The target is a DUF930 domain-containing protein from Hyphomicrobiales: MRRLACALALLLSSAPCSAADAGLAASLRRLEPETRFHQLCDIETMRRIQEEGGPLKPDRMVMDAIRPATATGDTLSGSGAAIRSGGKWYRLAFSCRATGDRMRVLALTYRVGAAIPQKDWESYGLWR

The starting binder is a nanobody: EVQLVESGGGLVQAGGSLRLSCVASGITLSEFLTAWYRQPPGNERDWVATILDTDLYYADSVKGRFTVSRDNAKNTLYLQMNSLEPEDTATYYCWDNQNNIWGQGTLVTVSS

Predicted starting complex, target first:
Amino acid sequence: MRRLACALALLLSSAPCSAADAGLAASLRRLEPETRFHQLCDIETMRRIQEEGGPLKPDRMVMDAIRPATATGDTLSGSGAAIRSGGKWYRLAFSCRATGDRMRVLALTYRVGAAIPQKDWESYGLWR
Amino acid sequence: EVQLVESGGGLVQAGGSLRLSCVASGITLSEFLTAWYRQPPGNERDWVATILDTDLYYADSVKGRFTVSRDNAKNTLYLQMNSLEPEDTATYYCWDNQNNIWGQGTLVTVSS
């Protein structure tokens, strides 16, 4: 187990308090709460997909490509989202529960589905 | 209840072949990302292969030797393993993204 040095967050990328994490937290605090909730859940969803160690390396997520996302209390969910990886868009469903200040994710599930045919990208607000 | 059950593991000589199966119940495999992972003795679990719709993905270490496929009528994911090497020795797991469910694993041992 690597030792975490949270006090040196600006110097260590493997710690919970890394410079990247601190920069993200500062950026999220500047956003209005609704926007912050969306950004937090987008970022965390893509991060978890990357951390699976599989082939998908998402670089963009759209929560409401096919259908709107819905916020109820502290949960933001969507069954018509999309993620972009390797020049393709894939269907995505997700459920993201966050703290009341919208700064941390408490629970997240997601399901990656089939590639979205390129003929449908424009109508879903997706791009190359 | 969602279950994934792997089978087809065993002892095989280097250069040999095995076909692993993962039978799913309670879900339909053809709709979602499914994958094979493996855990070598004393090591962390490693990704092996993924099927997502019609797209197939492989770890570099198995490309050209392993083939993932799916039989939708049997709701079964397969891993065909050819040209096996001792480094392929591991417990092989199938994984379903929809429910974040793993099977119990099937042991593959590649000798000499």

Numbering runs sequentially along each chain, and every swap is in the binder. All structures and binding effects here are computed, not measured.

The target site joins a helix bearing Glu52, the Gly53–Leu56 loop, and strands bearing Lys88, Tyr90 and Tyr110–Ala114. The binder's CDR1 and CDR3 meet the Tyr110–Val112 stretch, CDR2 spans the target's Pro55, Tyr90 and Ala114, and framework residues reach the helix end and loop. The template is the best design so far, initially the starting one.

Is predicted binding improved by Thr50Tyr/Asp55Ala? It appears not; it worsens. In CDR2, Thr50 rests on the target's Pro55, while Asp55 forms a salt bridge with the target's Lys88 and a hydrogen bond with its Tyr90. Alanine can make neither, and tyrosine may crowd the proline, though the variant has no reliable pose to confirm this.

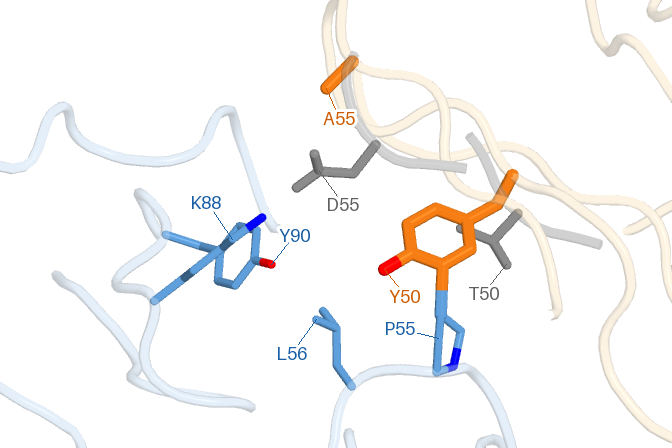
Thr50Tyr/Asp55Ala near the target's Pro55, Lys88 and Tyr90, with old side chains gray, new ones orange and target residues blue. In every panel, a dashed line is a polar contact in that particular model; only those that persist from model to model count as bonds in the text.

Does Thr50Val/Gln98Trp send predicted binding up, down, or leave it flat? Down. Valine keeps threonine's shape without its hydroxyl, while tryptophan adds bulk where CDR3's Gln98 lies against the target's Arg111. The placement is uncertain, and either swap could be responsible.

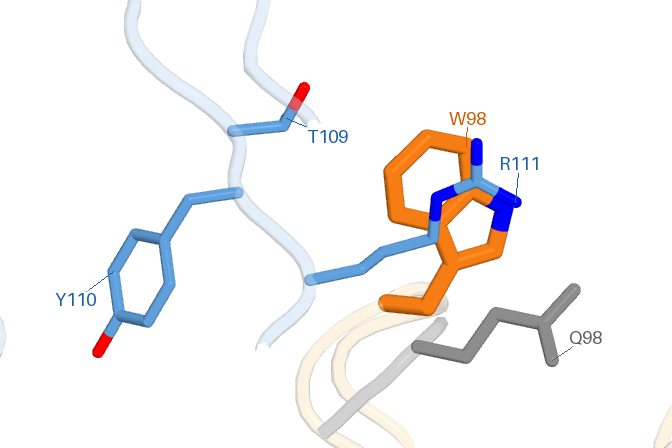
Gln98Trp, laid onto the template's pose, near the target's Thr109–Arg111.

How does predicted affinity change with Glu31Asn/Tyr57Leu? It falls. CDR1's Glu31 only grazes the target's Gly113, but CDR2's Tyr57 covers the target's Pro55 and hydrogen-bonds to its Tyr90. Aromatic rings stack well on proline, so losing the ring is a plausible cause, although no dependable pose emerges.

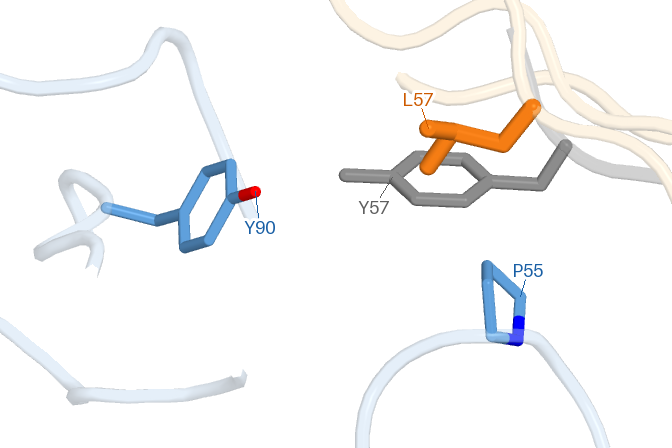
Tyr57Leu beside the target's Pro55 and Tyr90.

Does Asp55Leu/Trp95Phe hurt or help modelled binding? It hurts. Leucine cannot pair with the target's Lys88, and phenylalanine offers less surface than CDR3's Trp95, which leans on the target's Glu52. With the pose unresolved, both explanations remain guesses.

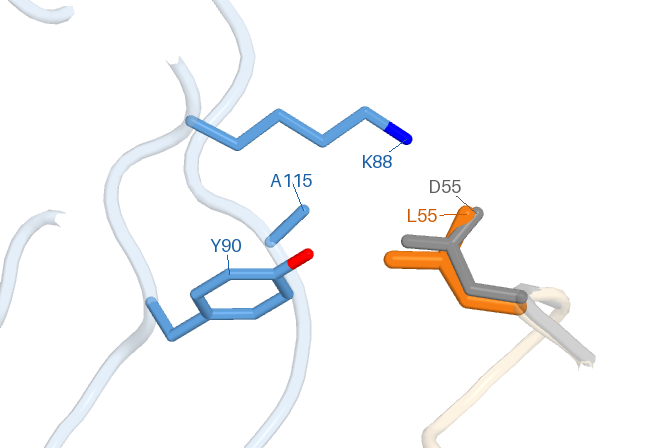
Asp55Leu, laid onto the template's pose, near the target's Lys88 and Tyr90.

Is binding predicted to be tighter or looser after Leu33Val/Asn97Met? Looser. CDR1's Leu33 and CDR3's Asn97 both hydrogen-bond to the backbone of the target's Val112. Methionine lacks asparagine's amide, and branched valine might disturb the backbone pairing, but the variant cannot be placed confidently.

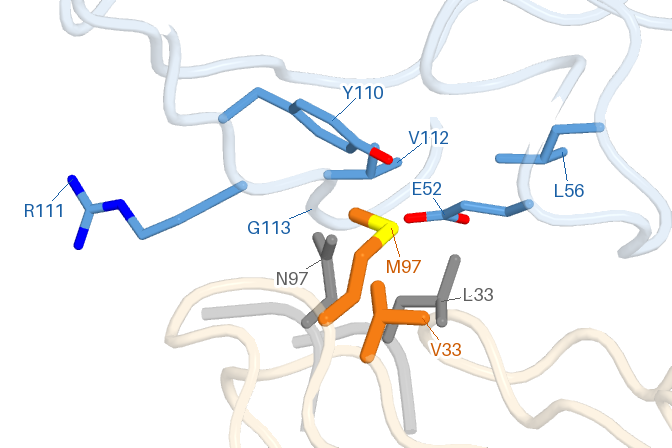
Leu33Val/Asn97Met, laid onto the template's pose, near the target's Tyr110–Gly113.

Up, down, or flat: predicted binding after Phe32Trp/Gln98Gly? Up, by a lot. CDR1's Phe32 contacts the target's Arg111, and the larger tryptophan extends across Val112 and Gly113 too. Gly98 nearly withdraws from Arg111, and the binder's Leu52 leaves the target's Leu56. Wider coverage or a less crowded CDR3 could explain the gain. This variant becomes the template.

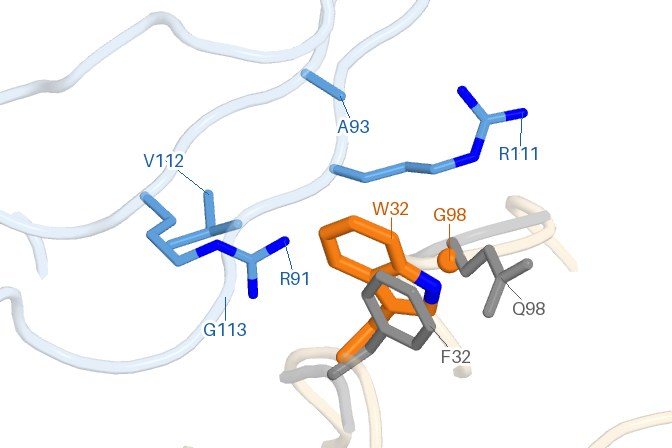
Phe32Trp/Gln98Gly beside the target's Arg111, Val112 and Gly113.

Does Thr50Ile/Tyr57Gly improve the binder's predicted affinity? It appears not; affinity drops sharply. Both original residues touch the target's Pro55. Glycine removes the ring entirely and isoleucine adds bulk nearby, perhaps spoiling the proline's seat, though no trustworthy pose results.

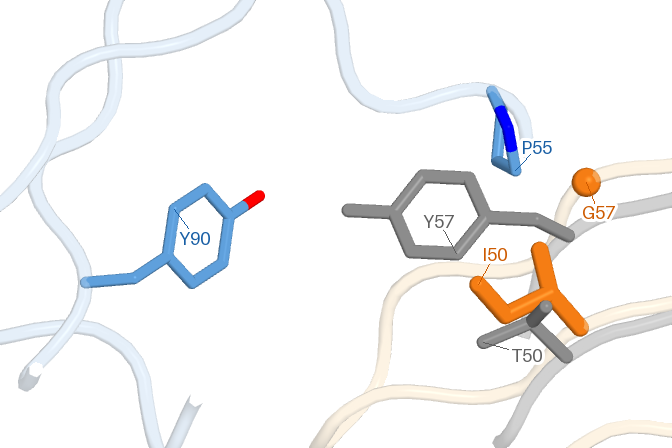
Thr50Ile/Tyr57Gly around the target's Pro55 and Tyr90.

Is modelled binding up, down, or flat with Asp55Met/Asn97Phe? Far down. The salt bridge to the target's Lys88 and the hydrogen bonds to its Tyr110 and Val112 backbone disappear. The binder docks differently, with Met55 on the target's Leu31 and Phe97 on its Ile43, Met46 and Arg47. Those polar links may help fix the original orientation.

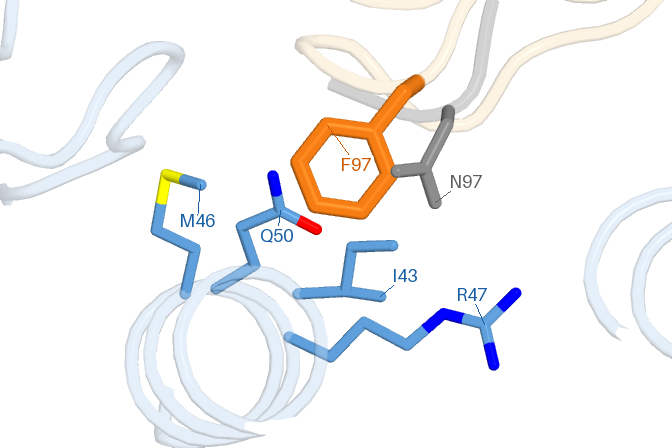
Asn97Phe near the target's Ile43, Met46 and Arg47, with the old binder laid onto the new pose.

What happens to predicted affinity with Leu33Asp/Gly98Trp? It falls steeply. Leu33 both pairs with and presses against the target's Val112, a greasy neighbour ill suited to aspartate. Tryptophan also restores bulk near the target's Arg111. Without a credible pose, the effects cannot be separated.

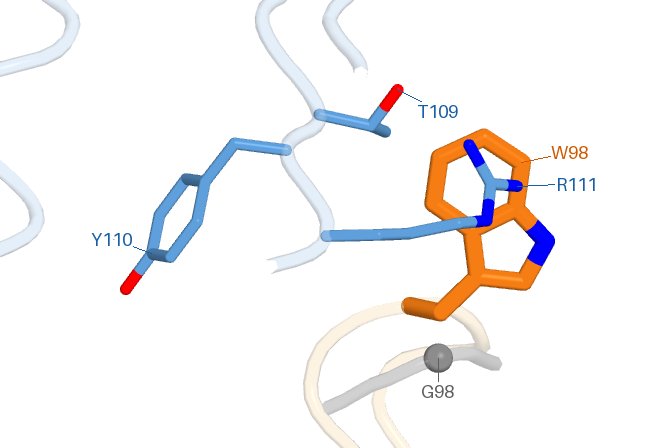
Gly98Trp, laid onto the template's pose, near the target's Thr109–Arg111.

Is Tyr57Phe/Gly98Leu expected to hurt or help binding? It hurts greatly. Phe57 stays on the target's Pro55 but cannot hydrogen-bond to its Tyr90, which bonds to the binder's Asp55 instead. Leu98 adds contact with the target's Arg111. These modest changes do not explain so large a loss.

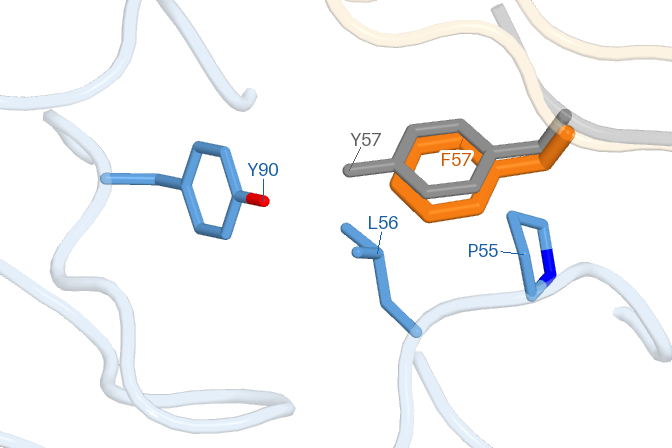
Tyr57Phe beside the target's Pro55, Leu56 and Tyr90.

Tighter or looser predicted binding after Leu52Asp? Much looser. CDR2's Leu52 nestles against the target's Tyr90, Val112 and Gly113. The variant has no convincing pose, but this lone swap suggests that the largely nonpolar patch cannot compensate for burying a charge.

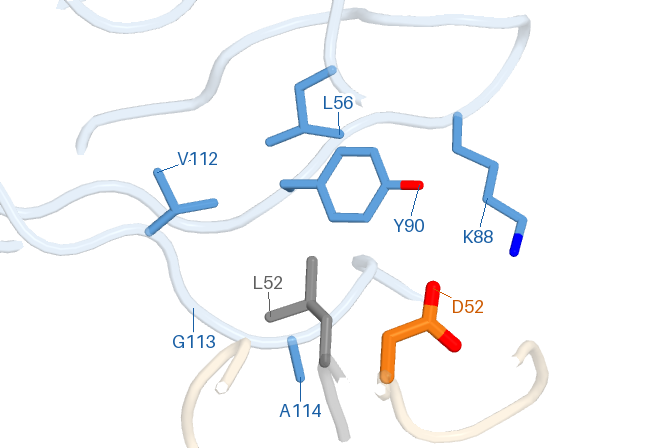
Leu52Asp among the target's Leu56, Tyr90, Val112 and Gly113.

Up, down, or flat: computed binding after Tyr57Phe alone? Up. The ring stays on the target's Pro55, and the hydrogen bond to its Tyr90 appears dispensable. This also implicates Leu98 in the earlier Tyr57Phe/Gly98Leu loss, perhaps because the loop needs glycine's small size or flexibility. Phe57 joins the template.

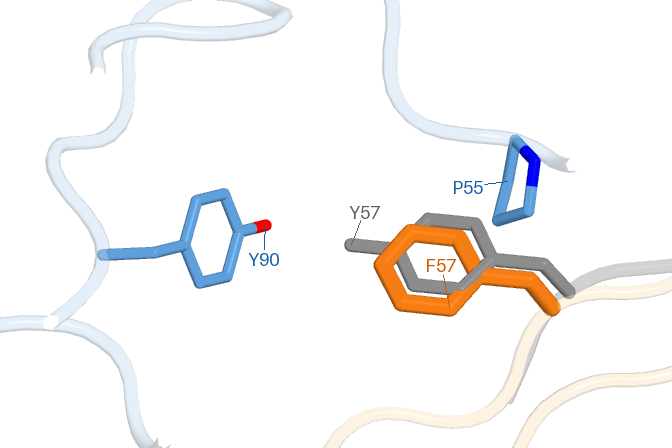
Tyr57Phe beside the target's Pro55 and Tyr90.

Is the binder predicted to improve with Asp55Ser/Gly98Asp? It appears not; binding worsens greatly. Asp98 gains a salt bridge with the target's Arg111, but Ser55 loses the one with Lys88. The binder's Leu33 also loses its backbone bond to the target's Val112, and Trp32 and Asn97 shed packing along that strand. The new charge pair apparently cannot offset this.

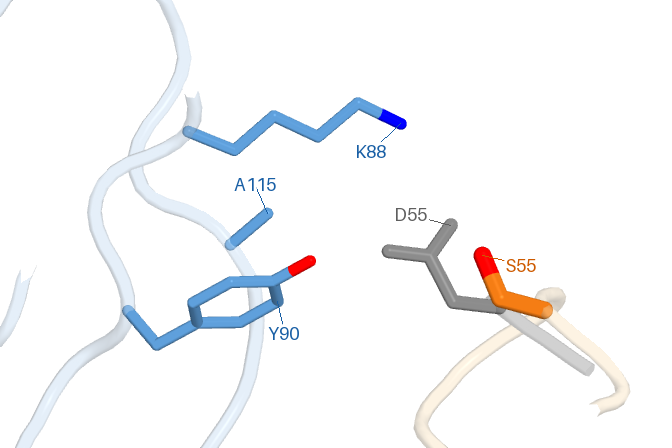
Asp55Ser near the target's Lys88, Tyr90 and Ala115.

Does Leu52Ile/Asn97Gln move predicted binding up, down, or not at all? Up. Ile52 keeps leucine's contacts and adds the target's Leu56. The longer Gln97 gives up the hydrogen bond to the target's Tyr110 backbone, keeps the one to Val112, and reaches Glu52 with another. Either swap may contribute, and both enter the template.

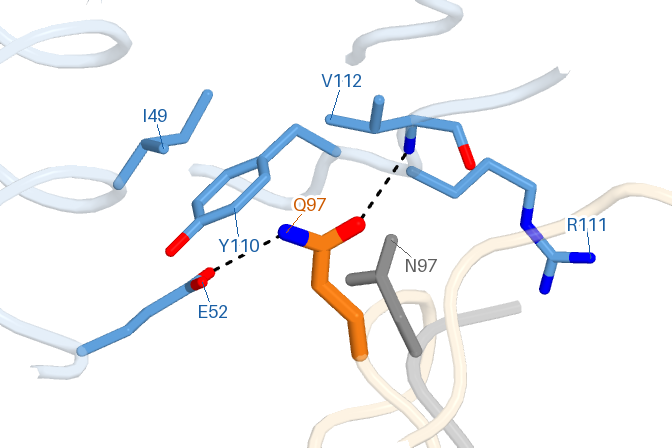
Asn97Gln between the target's Glu52, Tyr110 and Val112.

How does predicted affinity respond to Thr50Ala/Trp95Gln? It falls. Ala50 still touches the target's Pro55, and Gln95 replaces ring packing on the target's Glu52 with a hydrogen bond. However, the binder's Gln97 loses its bonds to Glu52 and Val112, which may outweigh new packing by CDR1.

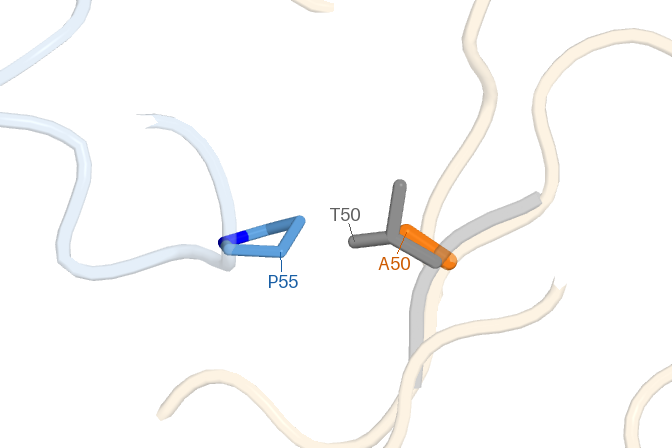
Thr50Ala beside the target's Pro55.

Does Glu31Asp/Trp32Gly hurt or help predicted binding? Neither, so the template stays. Residue 31 remains peripheral, while Gly32 surrenders tryptophan's coverage of the target's Arg111–Gly113, and the binder's Leu33 and Ile52 stop packing on Val112. The contacts do not explain this tolerance, which hints that Gly98 mattered more than Trp32 in their shared gain.

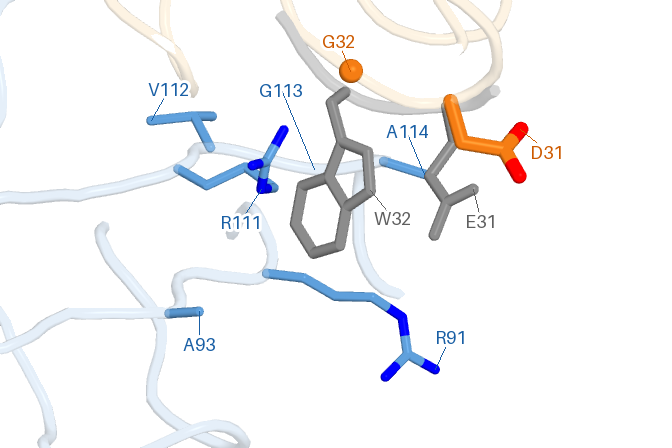
Glu31Asp/Trp32Gly near the target's Arg111–Ala114.

Is modelled binding tighter or looser after Gln97Phe/Asn99Ser? Far looser. CDR3's residue 99 merely brushes the target's Arg111 in either form. Phe97 touches the target's Glu52 and Tyr110 but cannot supply glutamine's hydrogen bonds, and the binder's Ile52 and Trp95 lose contacts. A new backbone bond from Gly98 to Tyr110 seems insufficient compensation.

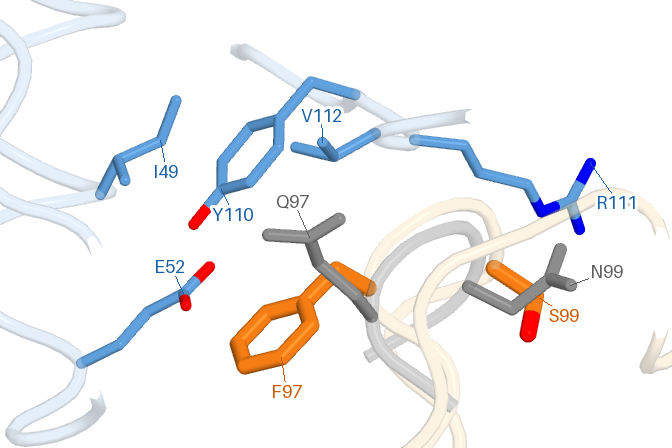
Gln97Phe/Asn99Ser near the target's Glu52 and Tyr110–Val112.

Up, down, or flat: predicted binding after Trp32Ala/Leu33Ile? Sharply down. Ala32 makes no lasting contact. Ile33 still touches the target's Val112 but loses the backbone hydrogen bond, and the binder's Ile52 slips off Val112 and Gly113. Since a variant with Gly32 was tolerated, branching at position 33 is the likelier cause, though it is not isolated.

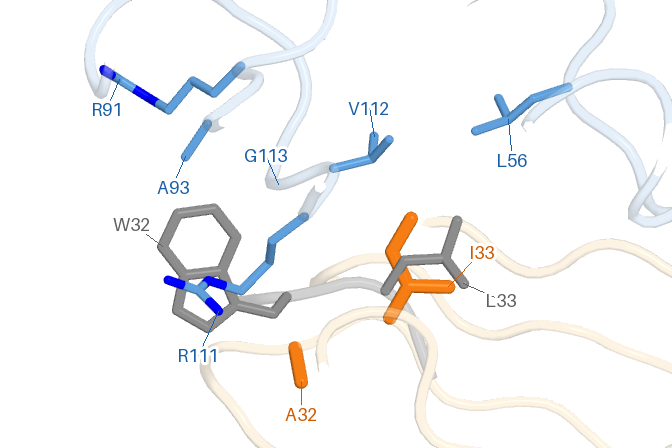
Trp32Ala/Leu33Ile near the target's Leu56 and Arg111–Gly113.

The best design carries Phe32Trp/Leu52Ile/Tyr57Phe/Asn97Gln/Gln98Gly and is predicted to bind far better than the start, with a confidently modelled interface: EVQLVESGGGLVQAGGSLRLSCVASGITLSEWLTAWYRQPPGNERDWVATIIDTDLFYADSVKGRFTVSRDNAKNTLYLQMNSLEPEDTATYYCWDQGNNIWGQGTLVTVSS

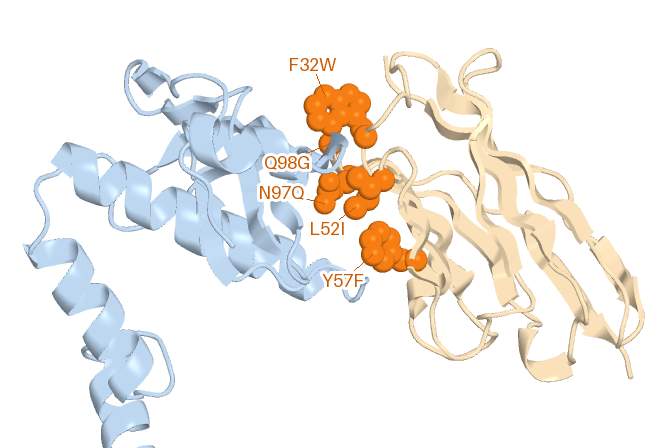
The final complex, with the target pale blue, the binder pale orange and side chains that differ from the start as orange spheres.

The predictions favor a binder that grips the backbone of the target's Val112 through Leu33 and an amide at position 97, where glutamine also reaches the target's Glu52. They favor nonpolar isoleucine or leucine at binder position 52 against the target's Tyr90 and Val112, phenylalanine at 57 over its Pro55, and glycine at 98. Trp32 covers the strand but seems less essential.

Asp55, paired with the target's Lys88, is worth keeping, as are Thr50 and Trp95, although each was changed only alongside another swap. The framework's Tyr37 and Trp47 hold the target's Glu52–Pro55 stretch and remain untested. The predictions argue against charge at binder position 52, bulk at 98, nonpolar residues at 97, loss of the ring at 57, and changes that break the backbone pairing at 33.